Nanobody mutations against a DUF2267 domain-containing protein

The target was a DUF2267 domain-containing protein from Halobacteria.

Target sequence: MNFDEFTGEVQHRLELPGTGEAVRATRATMMTLGQRIPADNAEDLAASLPMEVKWYLTDAVDEHGERFDWSTFLDRVAEIEQADPADAAYHARVVVDLVRECVPESDFQQLRDQLPEDEDRGNWGKLFEVVDSGGWSEH

Starting nanobody, numbered sequentially along the chain: QVQLVESGGGLVQAGDSLRLSCAASGRTVPFSEMGWFRQAPGKERERVASISVFGGRTDYADSVKGRFTISRDNAKRTLYLQMNTLKPEDTAVYYCAAREFLKPPYWGQGTQVTVSS

All structures and binding effects described here were computed, and none were measured.

The first step, R27Q+E33I, was predicted to weaken binding, so the starting nanobody remained the template, the best design so far. In CDR1, E33 had lain against the target's W136 and hydrogen-bonded to it; isoleucine kept the contact but could not make the bond. R27 had only grazed the target's H12, and glutamine made no lasting contact. Binder S32 also lost its hydrogen bond to target R13. The lost polar contacts may explain the result.

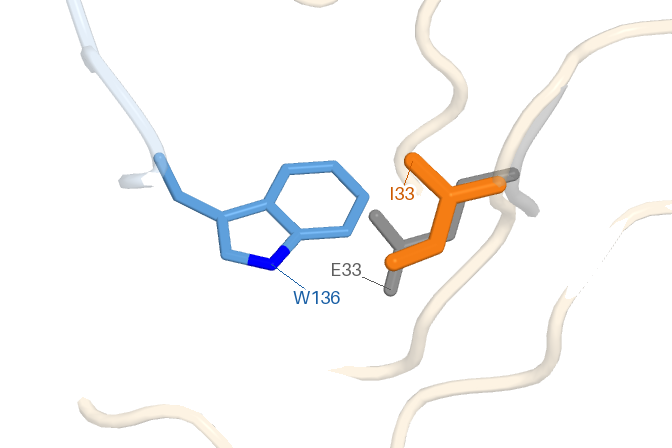
E33I beside target W136, with the old side chain gray, the new one orange and target residues blue. Each close-up shows one of several predicted models, with close polar atoms joined by dashes; the text goes by what most predictions agree on, which may be fewer bonds.

With G35Y+R99Y, computed binding went down sharply, and both mutations were dropped. G35 in CDR1 had sat at the edge of the target's W136, while R99 in CDR3 rested on that tryptophan and hydrogen-bonded to the backbone of target G135. The variant could not be placed reliably. Tyrosine in place of glycine may have crowded the site, though either mutation could have been responsible.

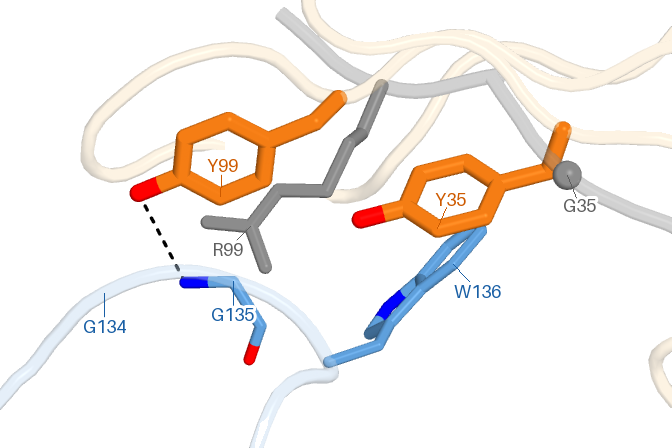
R99Y and G35Y with target G134, G135 and W136.

F54N ranked worse and was set aside. At the tip of CDR2, the phenylalanine had lain against the target's M1, E5 and E9, and without it the binding mode became uncertain. A small, polar amide probably could not replace the ring's broad nonpolar face.

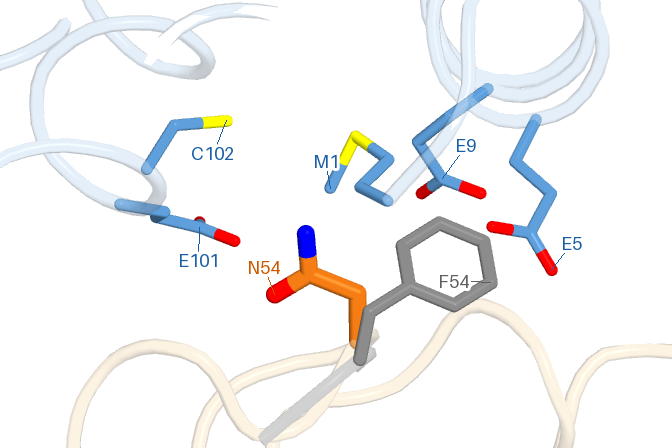
F54N, laid onto the template's pose, with target M1, E5, E9, E101 and C102.

P105H came out behind in the prediction, and proline stayed. Both residues touched the target's W136 from this CDR3 position, so the contacts did not explain the difference. Proline's rigidity may have helped shape the loop.

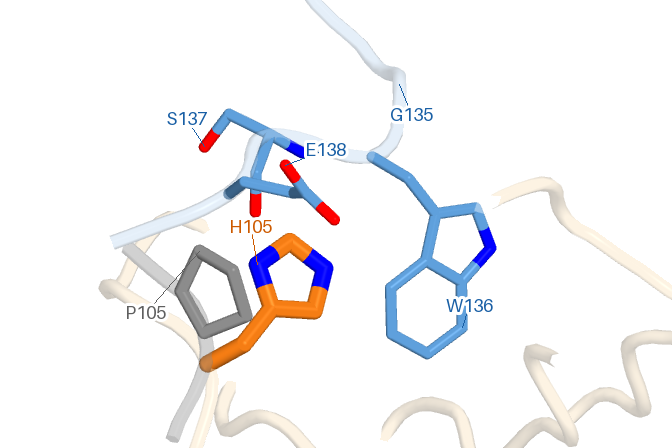
P105H beside target G135, W136, S137 and E138.

V29E+S52D+R57F was predicted to bind much worse and was not kept. Binder V29 had touched target H12, S52 had touched target E101, and R57 had hydrogen-bonded to the backbone of target R100. No dependable pose emerged. The set added acids to a binder facing a glutamate-rich surface and removed a hydrogen-bond donor, all plausible costs.

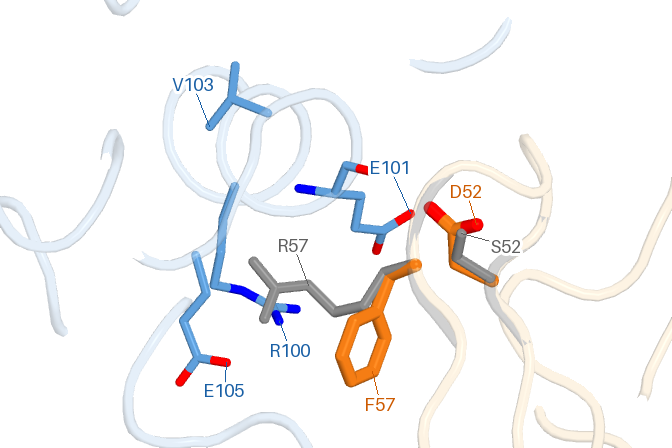
R57F and S52D, laid onto the template's pose, with target R100, E101, V103 and E105.

R27K+L102F also ranked far below the template, which stood unchanged. Binder R27 had brushed target H12, and L102 in CDR3 had lightly met target Y90, V130 and S133. The variant's placement was uncertain, and such faint contacts offered little explanation. Lysine preserved the charge, so the bulkier phenylalanine was a suspect, but it was not tested alone.

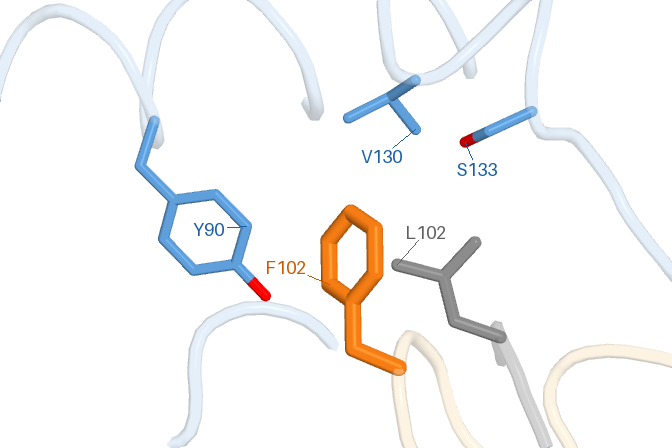
L102F near target Y90, V130 and S133.

S32T+S52I was predicted to strengthen binding and became the new template. In CDR1, threonine gave up the serine's hydrogen bond to target R13, only skimming that residue and target E101. In CDR2, isoleucine lay against E101 as serine had, but offered more nonpolar surface to the glutamate's carbon chain. Nearby, binder F54 gained contact with target L98 and C102, while V53 left target E9. Binder R99 also reached target G134. The gain may have come from a better-seated CDR2.

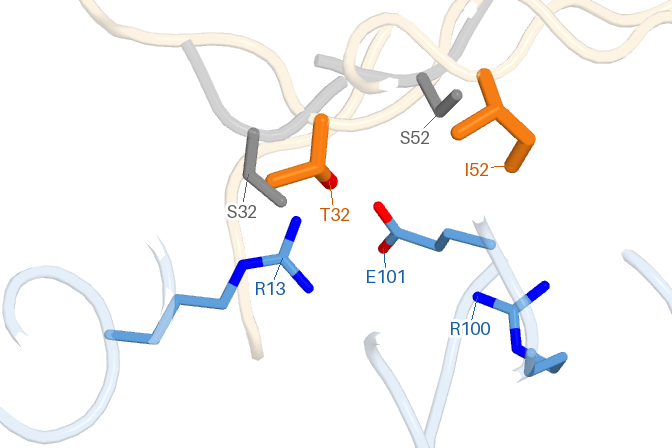
S32T and S52I with target R13, R100 and E101.

T32E+R57M+P105V fell far behind the new template in the prediction and was discarded. No trustworthy pose was found. Glutamate at binder position 32 would have put negative charge near target E101, methionine could not repeat R57's hydrogen bond, now to the backbone of target V103, and valine replaced the proline against target W136. Their separate effects were unresolved.

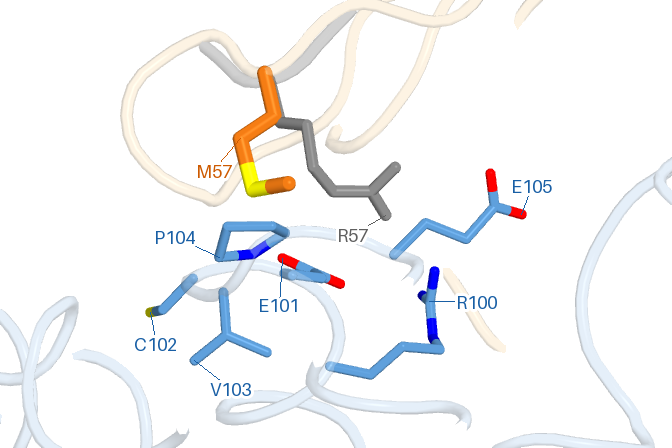
R57M, laid onto the template's pose, with target R100, E101, C102, V103, P104 and E105.

For T32H+F101T, computed binding dropped steeply, and the template was retained. The binder's F101 in CDR3 had covered target R13, V94 and V130, whereas T32 made only glancing contacts. The variant had no well-defined position on the target. Threonine was probably too small to cover that partly hydrophobic patch, although the histidine may also have interfered.

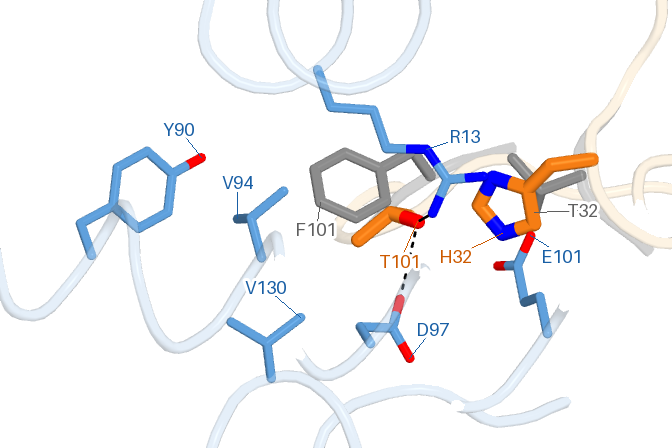
F101T and T32H with target R13, Y90, V94, D97, E101 and V130.

I52D+R99V was predicted to weaken binding greatly and went no further. The complex could not be modelled with confidence. Aspartate would have brought a like charge to target E101, where isoleucine had rested, and valine lacked the reach that had let binder R99 lie along target G134 and W136.

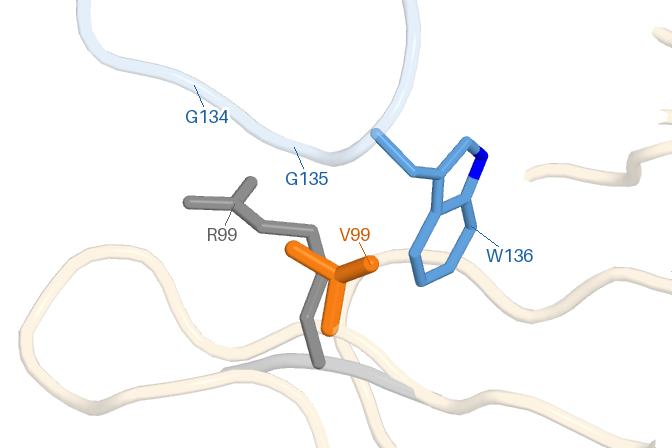
R99V, laid onto the template's pose, with target G134, G135 and W136.

F54R ranked much worse and was rejected. The arginine kept contact with target M1 and E9 and formed a salt bridge with E9, but lost the ring's contacts with target E5, L98 and C102. Binder E33 also gained a salt bridge, to target R100. The new charge pairs apparently did not make up for the lost nonpolar packing.

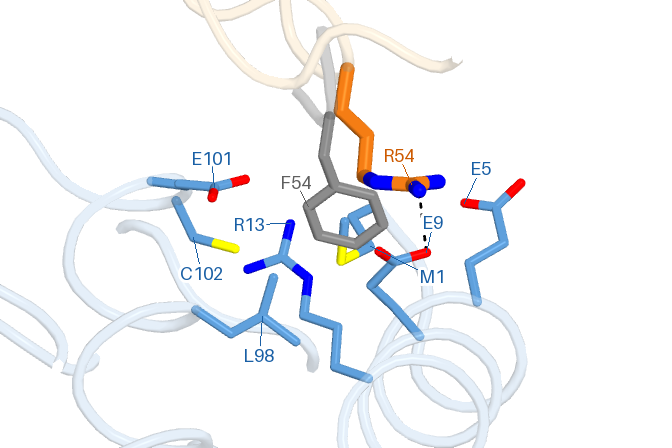
F54R among target M1, E5, E9, R13, L98, E101 and C102.

With G56R, computed binding went up, and the mutation joined the template. Neither glycine nor arginine at this CDR2 position made persistent contact with the target. Elsewhere, binder F54 reached target F6, and binder R99 gained a hydrogen bond to the backbone of target S133. The benefit was presumably indirect, through loop shape or longer-range attraction to an acidic target.

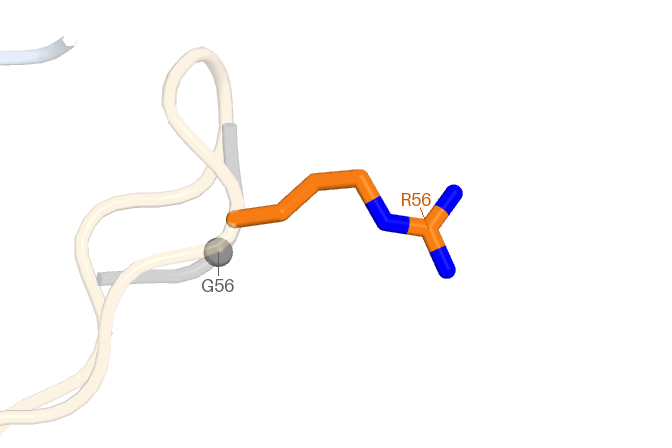
G56R, with no target residue close enough to be drawn.

R99V+F101H was predicted to bind far worse, so neither mutation was adopted. Binder R99 had hydrogen-bonded to the backbone of target S133, G134 and G135, which a valine side chain cannot do. Histidine offered a smaller, more polar ring than binder F101 to target R13, V94 and V130. The pose became unreliable, perhaps because both CDR3 anchors were altered.

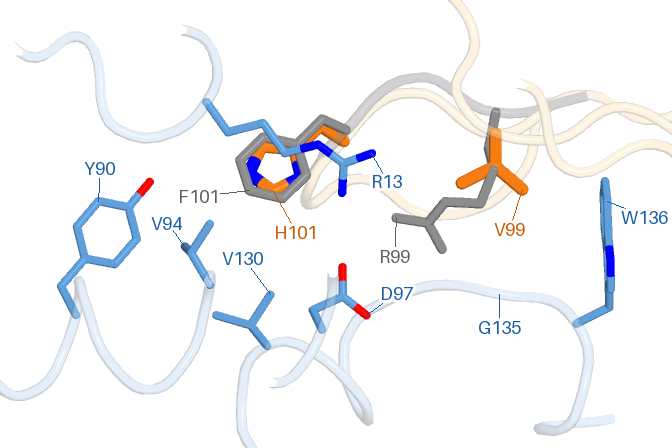
R99V and F101H with target R13, Y90, V94, D97, V130, G135 and W136.

T28N+P30E+M34Y, all in CDR1, came out ahead in the prediction and was carried forward. Unlike the proline, which had no stable contact, E30 hydrogen-bonded to target H12, though it also approached the like-charged target E9. Binder position 28 stayed clear of the target, and Y34, like the methionine, only grazed target W136. The new bond was a plausible source of the gain, but no variant isolated it.

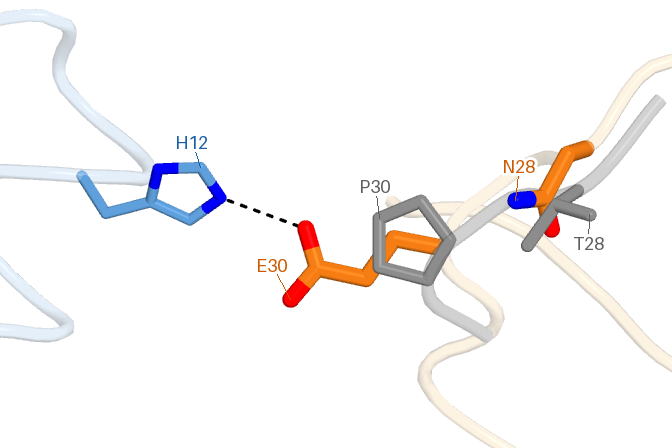
P30E and T28N with target H12.

F54L sent computed binding far down, and phenylalanine was kept. Leucine still touched target M1 and E9 but no longer met E5, F6, L98 or C102, and binder E30 lost its bond to target H12. Hydrophobicity alone seemed insufficient; the site appeared to need the size and flat shape of the ring.

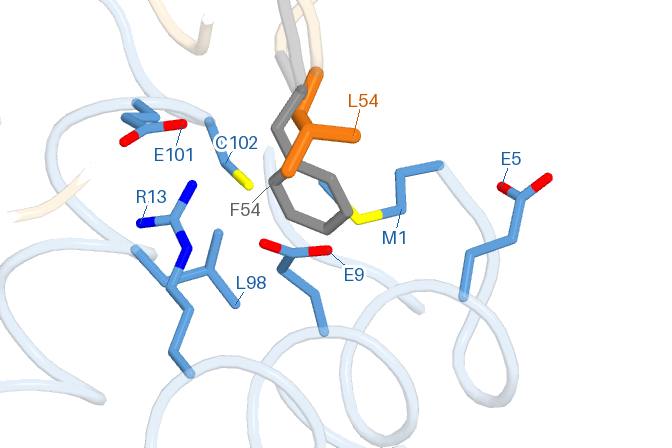
F54L among target M1, E5, E9, R13, L98, E101 and C102.

I52S, a return to the original residue, ranked far worse and was not adopted. Serine scarcely reached target E101, and the nanobody shifted. Binder N28 and F31 came against target H12, and F31 against E9, while binder E30 lost its bond to H12 and E33 its salt bridge with target R100. This single mutation suggested that isoleucine helped hold the pose, at least in this template.

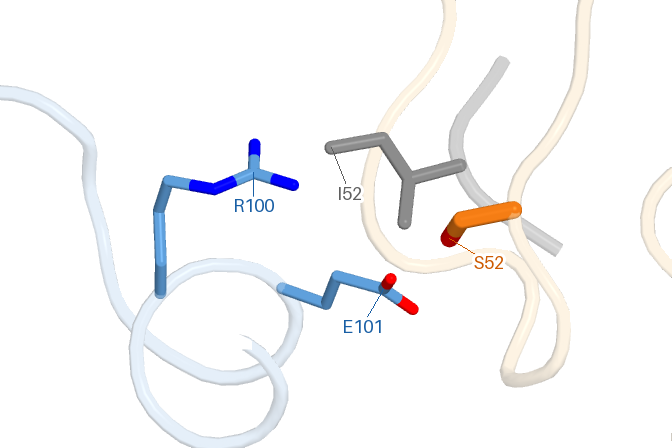
I52S beside target R100 and E101.

F54L+R99F was predicted to weaken binding severely, leaving the template as it was. Leucine again kept only target M1 and E9. Phenylalanine at binder position 99 lay against target G135 and W136 but lost the arginine's hydrogen bond to the G134 backbone. The pose moved, separating binder E30 from target H12 and binder E33 from W136. Since F54L alone had been costly, the share of R99F was unclear.

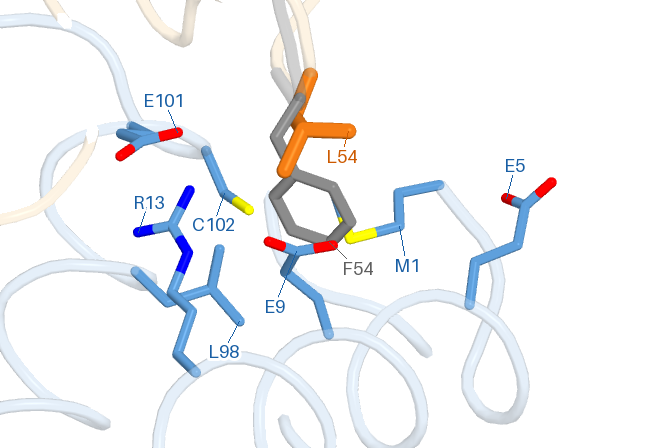
F54L in the double mutant, with target M1, E5, E9, R13, L98, E101 and C102.

The best design carried T28N+P30E+S32T+M34Y+S52I+G56R. It was predicted to bind far better than the starting nanobody, with a confidently modelled interface.

Final sequence: QVQLVESGGGLVQAGDSLRLSCAASGRNVEFTEYGWFRQAPGKERERVASIIVFGRRTDYADSVKGRFTISRDNAKRTLYLQMNTLKPEDTAVYYCAAREFLKPPYWGQGTQVTVSS

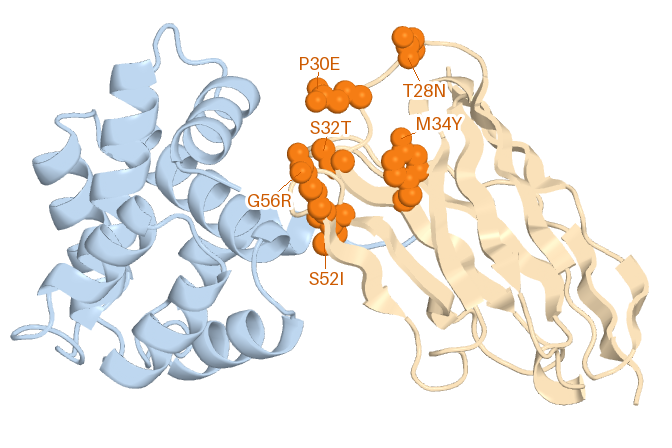
The whole final complex, with the target pale blue, the binder pale orange and the side chains that differ from the start as orange spheres.

The predictions favored a nanobody that held both the target's helices and its loop around W136. The clearest preferences lay in CDR2: phenylalanine at 54, against target M1, E5, F6, E9, L98 and C102, and a branched nonpolar isoleucine at 52, against target E101. Arginine at 56 helped without direct contact. Binder E33, F37, A97, R99, P105 and W107 surrounded target W136, and proline at 105 was preferred to histidine.

Support was less direct for positions changed only in combination. There the predictions favored a large aromatic at binder position 101 over target R13, V94 and V130, arginines at 57 and 99 to bond with the target's backbone, and glutamates at 30 and 33 for target H12 and R100. They argued against smaller or charged replacements for F54, even with a salt bridge on offer, and against serine at 52. More tentatively, they disfavored acids at binder positions 32 and 52 near target E101, and added bulk at 35 and 102.